# A nanobody against the helical face of a DUF721 protein

The surface covered by this nanobody is an almost entirely helical face of a bacterial DUF721 domain-containing protein. Valines, a leucine, an isoleucine and a tryptophan form a hydrophobic patch there, interspersed with lysines and glutamates.

Target sequence: MEKLNQSIKTLLNNHGLEKGVQQNTAVVVWDAVVGEKVSQNTKPISVEHGVITVSVSNPTWRQELLFKQQDIIKQLNNKLGKNTIKEIRFI

Starting nanobody: QVQLVESGGGLAQAGGSLRLSCAASGRTFSSYSMAWFRQPPGKEREFVAAGGDAGQPPYYADSVKGRFTISRDNAKNTVYLQMNSLKPEDTAVYYCAATSGIGWSHEDFYDYWGQGTQVTVSS

The predicted pose of the binder on its target:
Amino acid sequence: MEKLNQSIKTLLNNHGLEKGVQQNTAVVVWDAVVGEKVSQNTKPISVEHGVITVSVSNPTWRQELLFKQQDIIKQLNNKLGKNTIKEIRFI
Amino acid sequence: QVQLVESGGGLAQAGGSLRLSCAASGRTFSSYSMAWFRQPPGKEREFVAAGGDAGQPPYYADSVKGRFTISRDNAKNTVYLQMNSLKPEDTAVYYCAATSGIGWSHEDFYDYWGQGTQVTVSS
């Protein structure tokens, strides 16, 4: 079972499927990191090459999120268990 | 839902100390980030302090850095603000605030608020 399980993980990584699962997990953990009020007013759109793109409608919120960007990245990666996110892009 | 009640406000002399308490009731206290804000007379409400939990070091407004200390006691569902070296400009109504997730320095990010406690510092 262990040998088969390891082969499956290797196959997923080699074909990029593990990355897609990690990116979806990063979107889900966004809500946990920023909290309910912020998550209701932000929208994670995508994760590509370690960059999470987040839509933010309120300019005041954009400024605060930018101010806290490094803390948010740290907490996202802490919940992911690895350094997956390198940058947040606010649009 | 979370209910917050501040206490410990009152009169102090310049250079003195006060300790504010914010008791939280309701669901899961440990999953909330807590902050202190204040509203000086005739001014907008402003950030004072936040953090101090396992995931976030405490951080402070520049005007109180080195003088105020935020702390929490999860067993008592209480957050504290130790206010030392008080100045007359610290006179304000002090509010406790709570939100899920990480703490923030802008009041718009907080879901729950206490009623406030008055702090008056005389020279």
């Amino acid at each position: 079972m262990e040998k088969l399980n390891q082969s499956i993980k290797t196959l997923l990584n080699n074909h990029g499927l593990e990355k897609g699962v990690q990116q979806n997990t990063a979107v889900v953990v966004w809500d946990a990191v920023v909290g309910e009020k912020v998550s209701q007013n932000t929208k994670p759109i995508s994760v590509e090459h370690g960059v999470i793109t987040v839509s933010v409608s309120n300019p005041t919120w954009r400024q605060e999120l930018l101010f806290k960007q490094q803390d948010i990245i740290k907490q996202l990666n802490n919940k992911l268990g690895k350094n997956t996110i390198k940058e947040i892009r606010f649009i | 839902q979370v209910q917050l009640v501040e206490s410990g406000g009152g009169l102090a002399q310049a250079g003195g100390s006060l300790r504010l308490s914010c008791a939280a009731s309701g669901r899961t206290f440990s999953s909330y980030s807590m902050a202190w804000f204040r509203q000086p007379p005739g001014k907008e409400r402003e950030f004072v302090a936040a953090g101090g939990d396992a995931g976030q070091p405490p951080y402070y407004a520049d005007s109180v850095k080195g003088r105020f200390t935020i702390s929490r006691d999860n067993a008592k569902n209480t957050v504290y603000l130790q206010m030392n070296s008080l100045k007359p400009e610290d006179t304000a109504v002090y509010y406790c605030a709570a939100t899920s997730g990480i703490g923030w320095s802008h009041e718009d990010f907080y879901d729950y608020w206490g009623q406030g406690t008055q702090v008056t510092v005389s020279s």

Numbering runs sequentially along each chain, without an antibody scheme. Nothing was measured: every structure and effect on binding is a model's prediction.

At the start, the binder's CDR3 loop made most of the contacts. Its Trp104 lay among target Val34, Val38, Leu65 and Ile72, with binder Ile102 against target Val33 and binder Phe109 against target Trp61. CDR2 added hydrogen bonds to target Lys68 and Gln75. Each trial mutated the running best, which was replaced only when bettered.

## Trial 1

With serine 100 to lysine and glycine 103 to arginine, the nanobody was predicted to bind about as well as the starting design. Lys100 lost serine's hydrogen bond to the target's Glu36 backbone, and Arg103 brought positive charge near target Lys68. New packing of binder Ile102 against target Ile72 and Gln75 may have compensated. Neither mutation was kept.

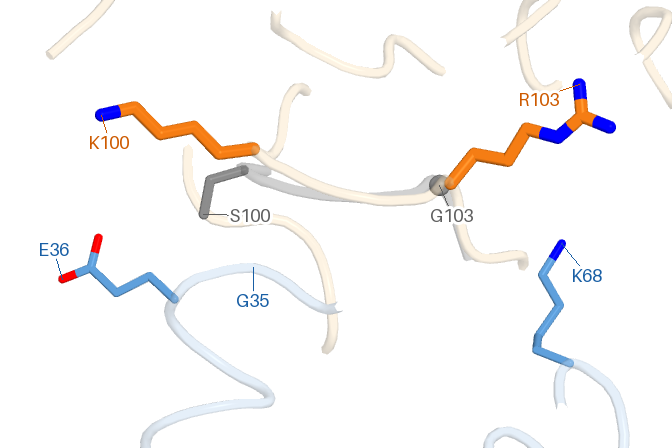
Serine 100 to lysine and glycine 103 to arginine, with old side chains gray, new ones orange, and target Gly35, Glu36 and Lys68 blue. These views use one predicted model apiece and draw its polar contacts as dashes; some don't hold up in repeat predictions, and the text doesn't count them.

## Trial 2

With serine 100 to threonine and tyrosine 110 to glutamine installed, the model gave a far inferior binder. Ser100 had bonded to the target's Glu36 backbone, while Tyr110 only grazed target Lys37. The variant could not be placed reliably, so contacts cannot explain the loss.

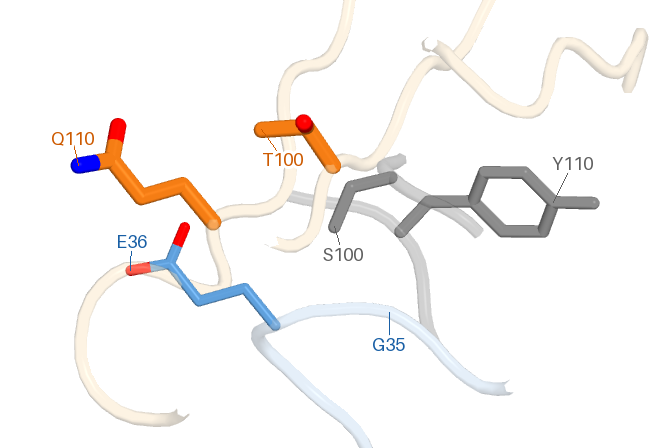
Serine 100 to threonine and tyrosine 110 to glutamine, laid onto the earlier pose beside target Gly35 and Glu36.

## Trial 3

The binder with glutamine 56 to asparagine and serine 105 to isoleucine was expected to bind less avidly than the running best. Ser105 had held target Glu64 through both backbone and hydroxyl, and isoleucine kept only the backbone bond. That seems the likelier cause, since binder position 56 hardly reached the target either way.

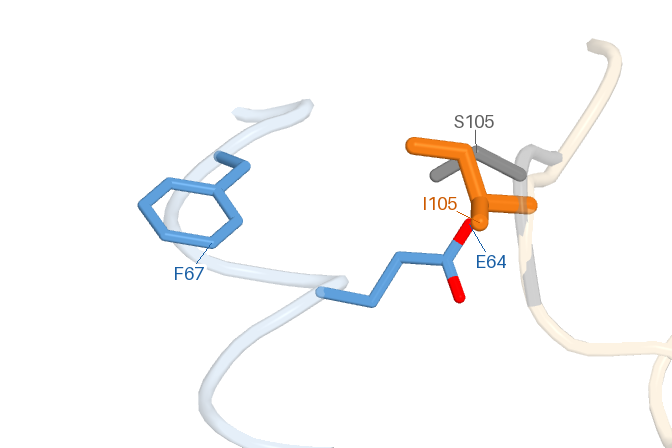
Serine 105 to isoleucine, with target Glu64 and Phe67.

## Trial 4

Together, serine 100 to threonine, glycine 101 to aspartate and glycine 103 to glutamate weakened predicted binding. Asp101 gained a salt bridge to target Lys79, but binder Ile102 lost its main-chain pairing with target Val33, and binder Gly55 its bond to target Gln75. The new charge pair apparently could not pay for a shifted loop.

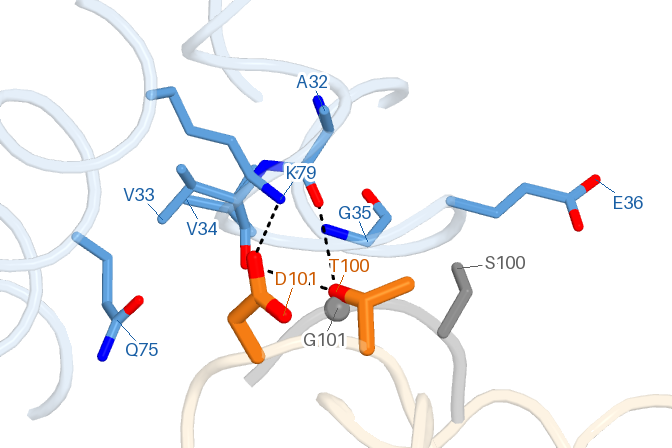
Serine 100 to threonine and glycine 101 to aspartate, with target Ala32 through Glu36, Gln75 and Lys79.

## Trial 5

Serine 100 to threonine with tryptophan 104 to tyrosine was computed to be favorable for binding, and became the running best. Thr100 preserved the bond to the target's Glu36 backbone. Tyr104 kept an aromatic ring against target Val38 and Leu65 and added a hydrogen bond to the Val34 backbone. That polar anchor plausibly helped, although neither mutation was tested alone.

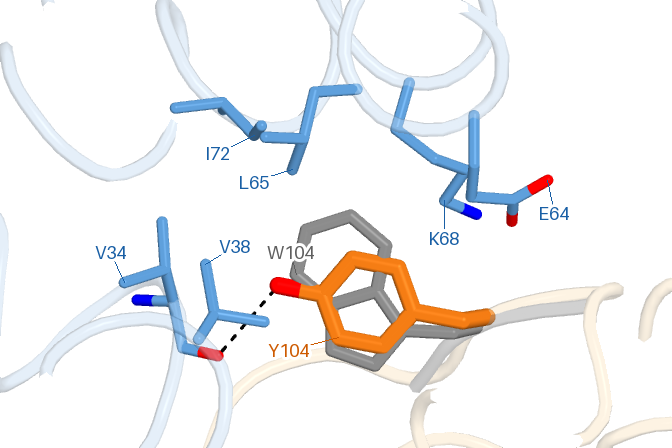
Tryptophan 104 to tyrosine, among target Val34, Val38, Leu65 and Ile72.

## Trial 6

When glycine 101 to proline and tyrosine 110 to threonine were tried, modelled binding dropped sharply. No convincing complex emerged. Gly101 had skimmed target Ala32 through Gly35, where proline's constrained backbone may fit poorly, but losing the binder's Tyr110 could matter as much.

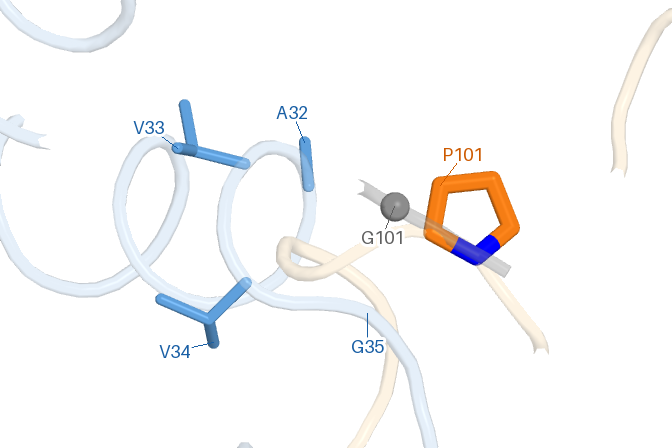
Glycine 101 to proline, superposed on the earlier pose beside target Ala32 through Gly35.

## Trial 7

With isoleucine 102 to leucine and tyrosine 104 to leucine, the nanobody was predicted to bind far more loosely. Its placement became uncertain. Leu104 offers neither ring nor hydroxyl, and the different branching of Leu102 might disturb packing against target Val33 and Ile72.

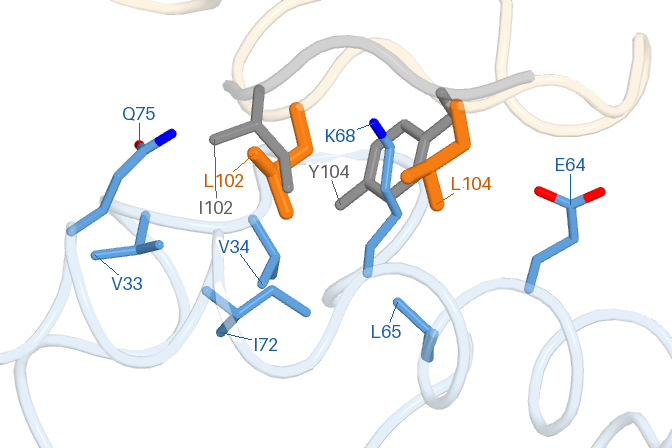
Tyrosine 104 to leucine and isoleucine 102 to leucine, with target Val33, Val34, Leu65 and Ile72.

## Trial 8

Carrying threonine 100 to tyrosine, histidine 106 to phenylalanine and tyrosine 110 to phenylalanine, the design was modelled as a much poorer binder. It had no dependable pose. A bulky ring may not fit where Thr100 met the target's Glu36 backbone, though replacing His106, which had rested on target Thr60, or Tyr110 could also contribute.

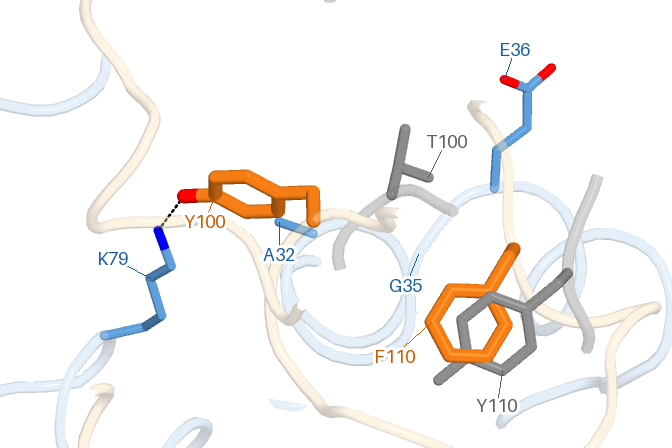
Threonine 100 to tyrosine and tyrosine 110 to phenylalanine, with target Ala32, Gly35, Glu36 and Lys79.

## Trial 9

The binder with glycine 103 to proline and phenylalanine 109 to leucine was expected to bind more avidly, and both mutations were carried forward. Pro103 kept the backbone bond to target Lys68, and Leu109 covered target Val38, Trp61 and Glu64 as phenylalanine had. These unchanged contacts leave the gain unexplained, though proline may stiffen the loop in its bound shape.

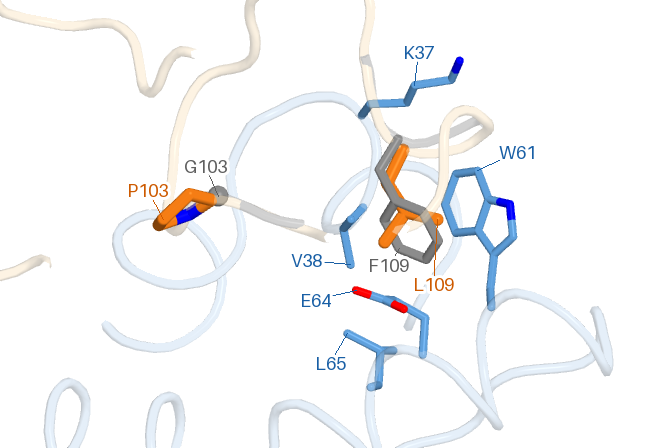
Phenylalanine 109 to leucine and glycine 103 to proline, with target Val38, Trp61 and Glu64.

## Trial 10

The computed effect of tyrosine 104 to aspartate, serine 105 to leucine and aspartate 108 to arginine was strongly unfavorable. Without a trustworthy structure, chemistry suggests several liabilities: a carboxylate in the hydrophobic patch, no hydroxyl for target Glu64, and positive charge near target Lys37.

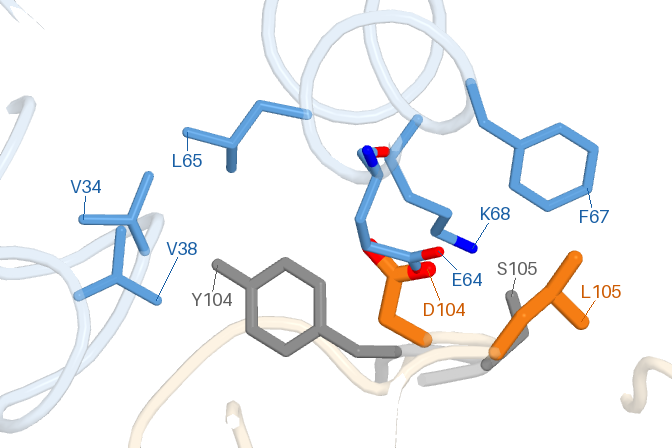
Tyrosine 104 to aspartate and serine 105 to leucine, laid onto the earlier pose with target Val38, Glu64 and Leu65.

## Trial 11

With glutamine 56 to asparagine and leucine 109 to phenylalanine, predicted binding held roughly steady. Asn56 hydrogen-bonded to target Gln75, Phe109 additionally reached target Leu65, and binder Asp111 formed a salt bridge with target Lys37. The extra contacts brought no clear benefit, and the running best stood.

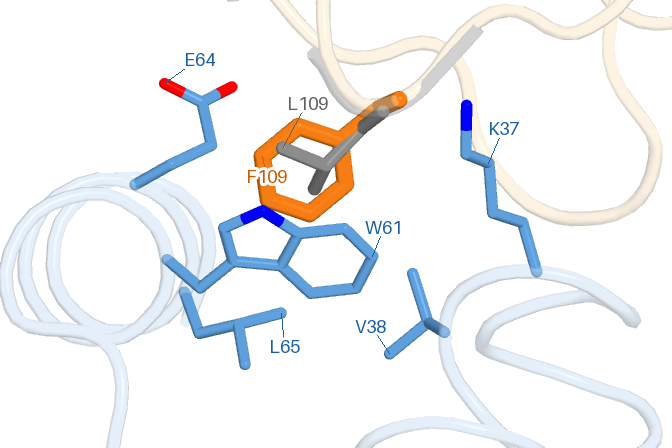
Leucine 109 to phenylalanine, with target Lys37, Val38, Trp61 and Leu65.

## Trial 12

After aspartate 108 to serine and tyrosine 110 to glycine, the nanobody was predicted to bind much more loosely. Both original residues had bonded to target Lys37 through their backbones. The variant found no reliable orientation, perhaps because those side chains had helped shape the loop.

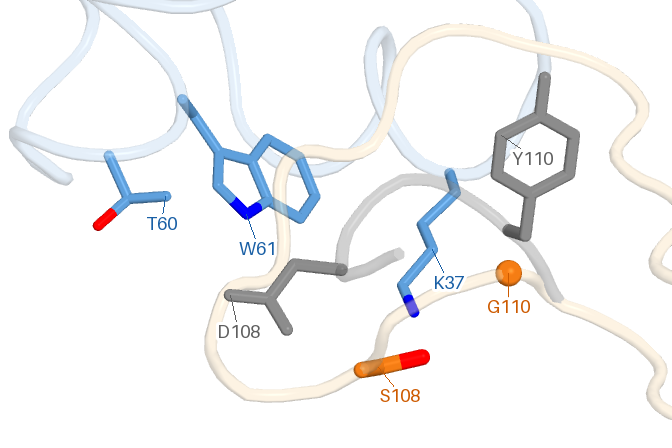
Aspartate 108 to serine and tyrosine 110 to glycine, superposed on the earlier pose with target Lys37, Thr60 and Trp61.

## Trial 13

With tyrosine 104 to phenylalanine and leucine 109 to phenylalanine installed, the predicted binder was far inferior. Phe104 still occupied the hydrophobic patch but lost the bond to target Val34, and binder Pro103 lost its bond to target Lys68. Since Phe109 was tolerated in trial 11, suspicion falls on Phe104, which neither bonded to Val34 like tyrosine nor packed against it like tryptophan.

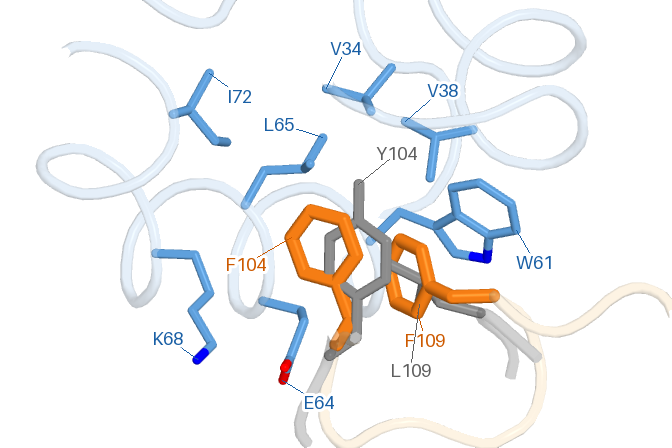
Tyrosine 104 to phenylalanine and leucine 109 to phenylalanine, with target Val34, Val38, Trp61 and Lys68.

## Trial 14

The binder with glycine 101 to asparagine and proline 103 to valine was expected to bind far less avidly. The model could not settle on a complex. Glycine and proline have unusual backbone preferences, so replacing both may have unseated the intervening Ile102 from target Val33.

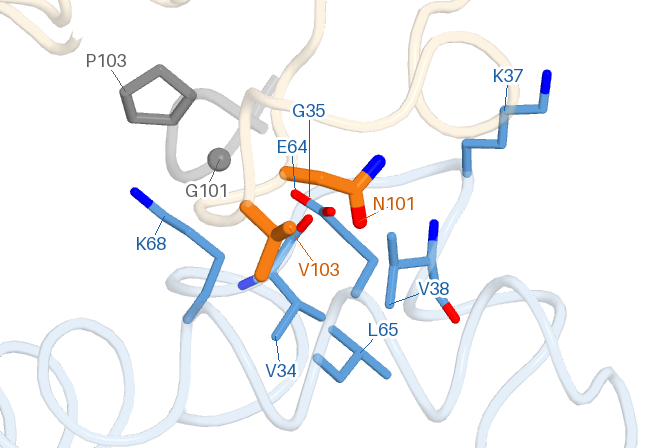
Glycine 101 to asparagine and proline 103 to valine, laid onto the earlier pose with target Val34, Gly35 and Lys68.

## Trial 15

Glycine 101 to serine, tyrosine 104 to phenylalanine and serine 105 to aspartate greatly weakened computed binding. No credible pose remained. Phe104 again lacked the hydroxyl for target Val34, and Asp105 would probably repel target Glu64, but their shares cannot be separated from that of Ser101.

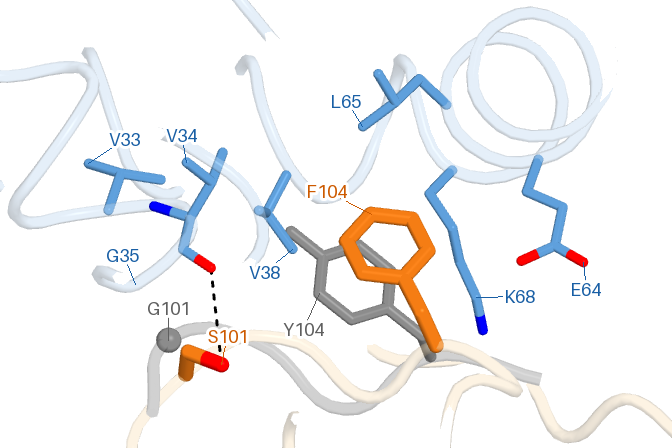
Tyrosine 104 to phenylalanine and glycine 101 to serine, with target Val33, Val34, Gly35 and Glu64.

## Trial 16

In CDR2, glycine 55 to glutamate, glutamine 56 to phenylalanine and tyrosine 59 to glutamine were together favorable for predicted binding, giving a new running best. Phe56 lay against target Gln75, which glutamine had only brushed. Gln59 hydrogen-bonded to target Lys68, which Tyr59 by then scarcely reached. These gains presumably outweighed the backbone bond to Gln75 lost at binder position 55.

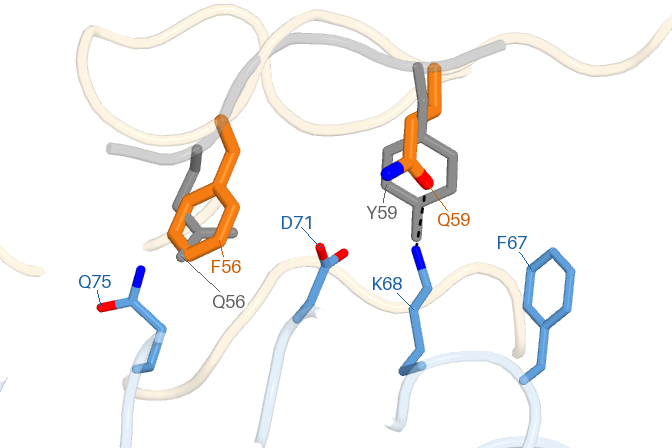
Tyrosine 59 to glutamine and glutamine 56 to phenylalanine, with target Phe67, Lys68, Asp71 and Gln75.

## Trial 17

When tyrosine 104 to lysine and tyrosine 112 to arginine were tried, modelled binding fell steeply. The binder could not be positioned with confidence. Tyr112 had hydrogen-bonded to target Glu36, but the likelier problem was a charge replacing the Tyr104 ring beside target Val38 and Leu65.

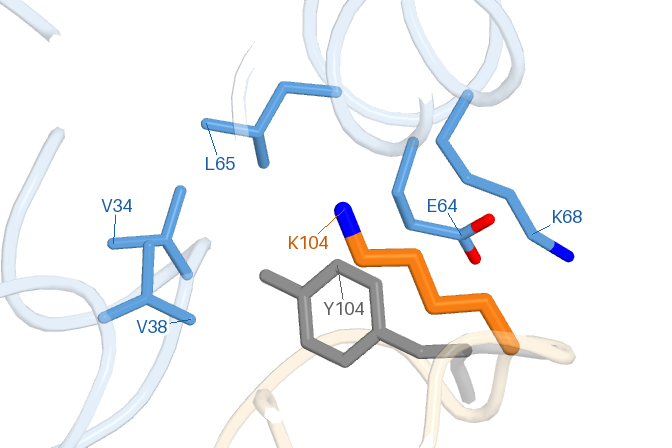
Tyrosine 104 to lysine, superposed on the earlier pose with target Val34, Val38, Leu65 and Lys68.

## What this target wants from a binder

The best design came from trial 16 and included the mutations of trials 5 and 9. It was predicted to bind far better than the start, with a confidently modelled interface.

Final nanobody: QVQLVESGGGLAQAGGSLRLSCAASGRTFSSYSMAWFRQPPGKEREFVAAGGDAEFPPQYADSVKGRFTISRDNAKNTVYLQMNSLKPEDTAVYYCAATTGIPYSHEDLYDYWGQGTQVTVSS

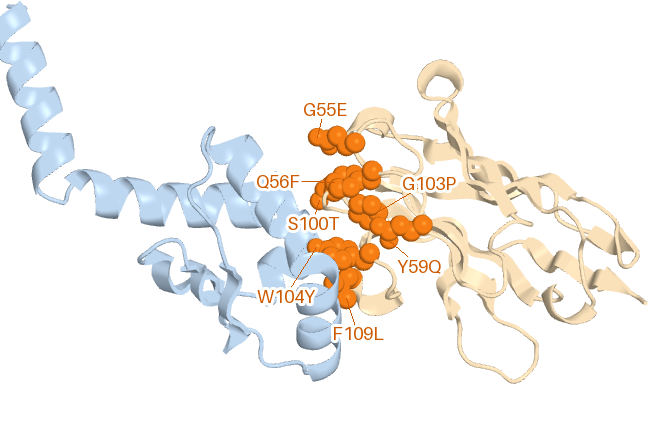
The final complex, with the target pale blue, the binder pale orange and side chains that differ from the start as orange spheres.

The predictions favor a CDR3 that covers the hydrophobic patch while hydrogen-bonding to the target's backbone. Binder position 104 suits an aromatic residue that engages target Val34, with tyrosine in the best designs. Around it, the model favors Ile102 against target Val33 and Ile72, and leucine or phenylalanine at 109 against target Val38 and Trp61. Small hydroxyl side chains at binder positions 100 and 105 suit the target's Glu36 backbone and Glu64, respectively. Pro103 belonged to a favorable combination, as did Phe56 and Gln59 in CDR2.

The predictions disfavor charged or aliphatic residues, or phenylalanine, at binder position 104. Every variant replacing the binder's Gly101, Ser105, Asp108 or Tyr110 also fared worse. Those mutations always came with others, so individual blame is uncertain, but even residues that make little side-chain contact may be worth keeping to hold the loop in shape.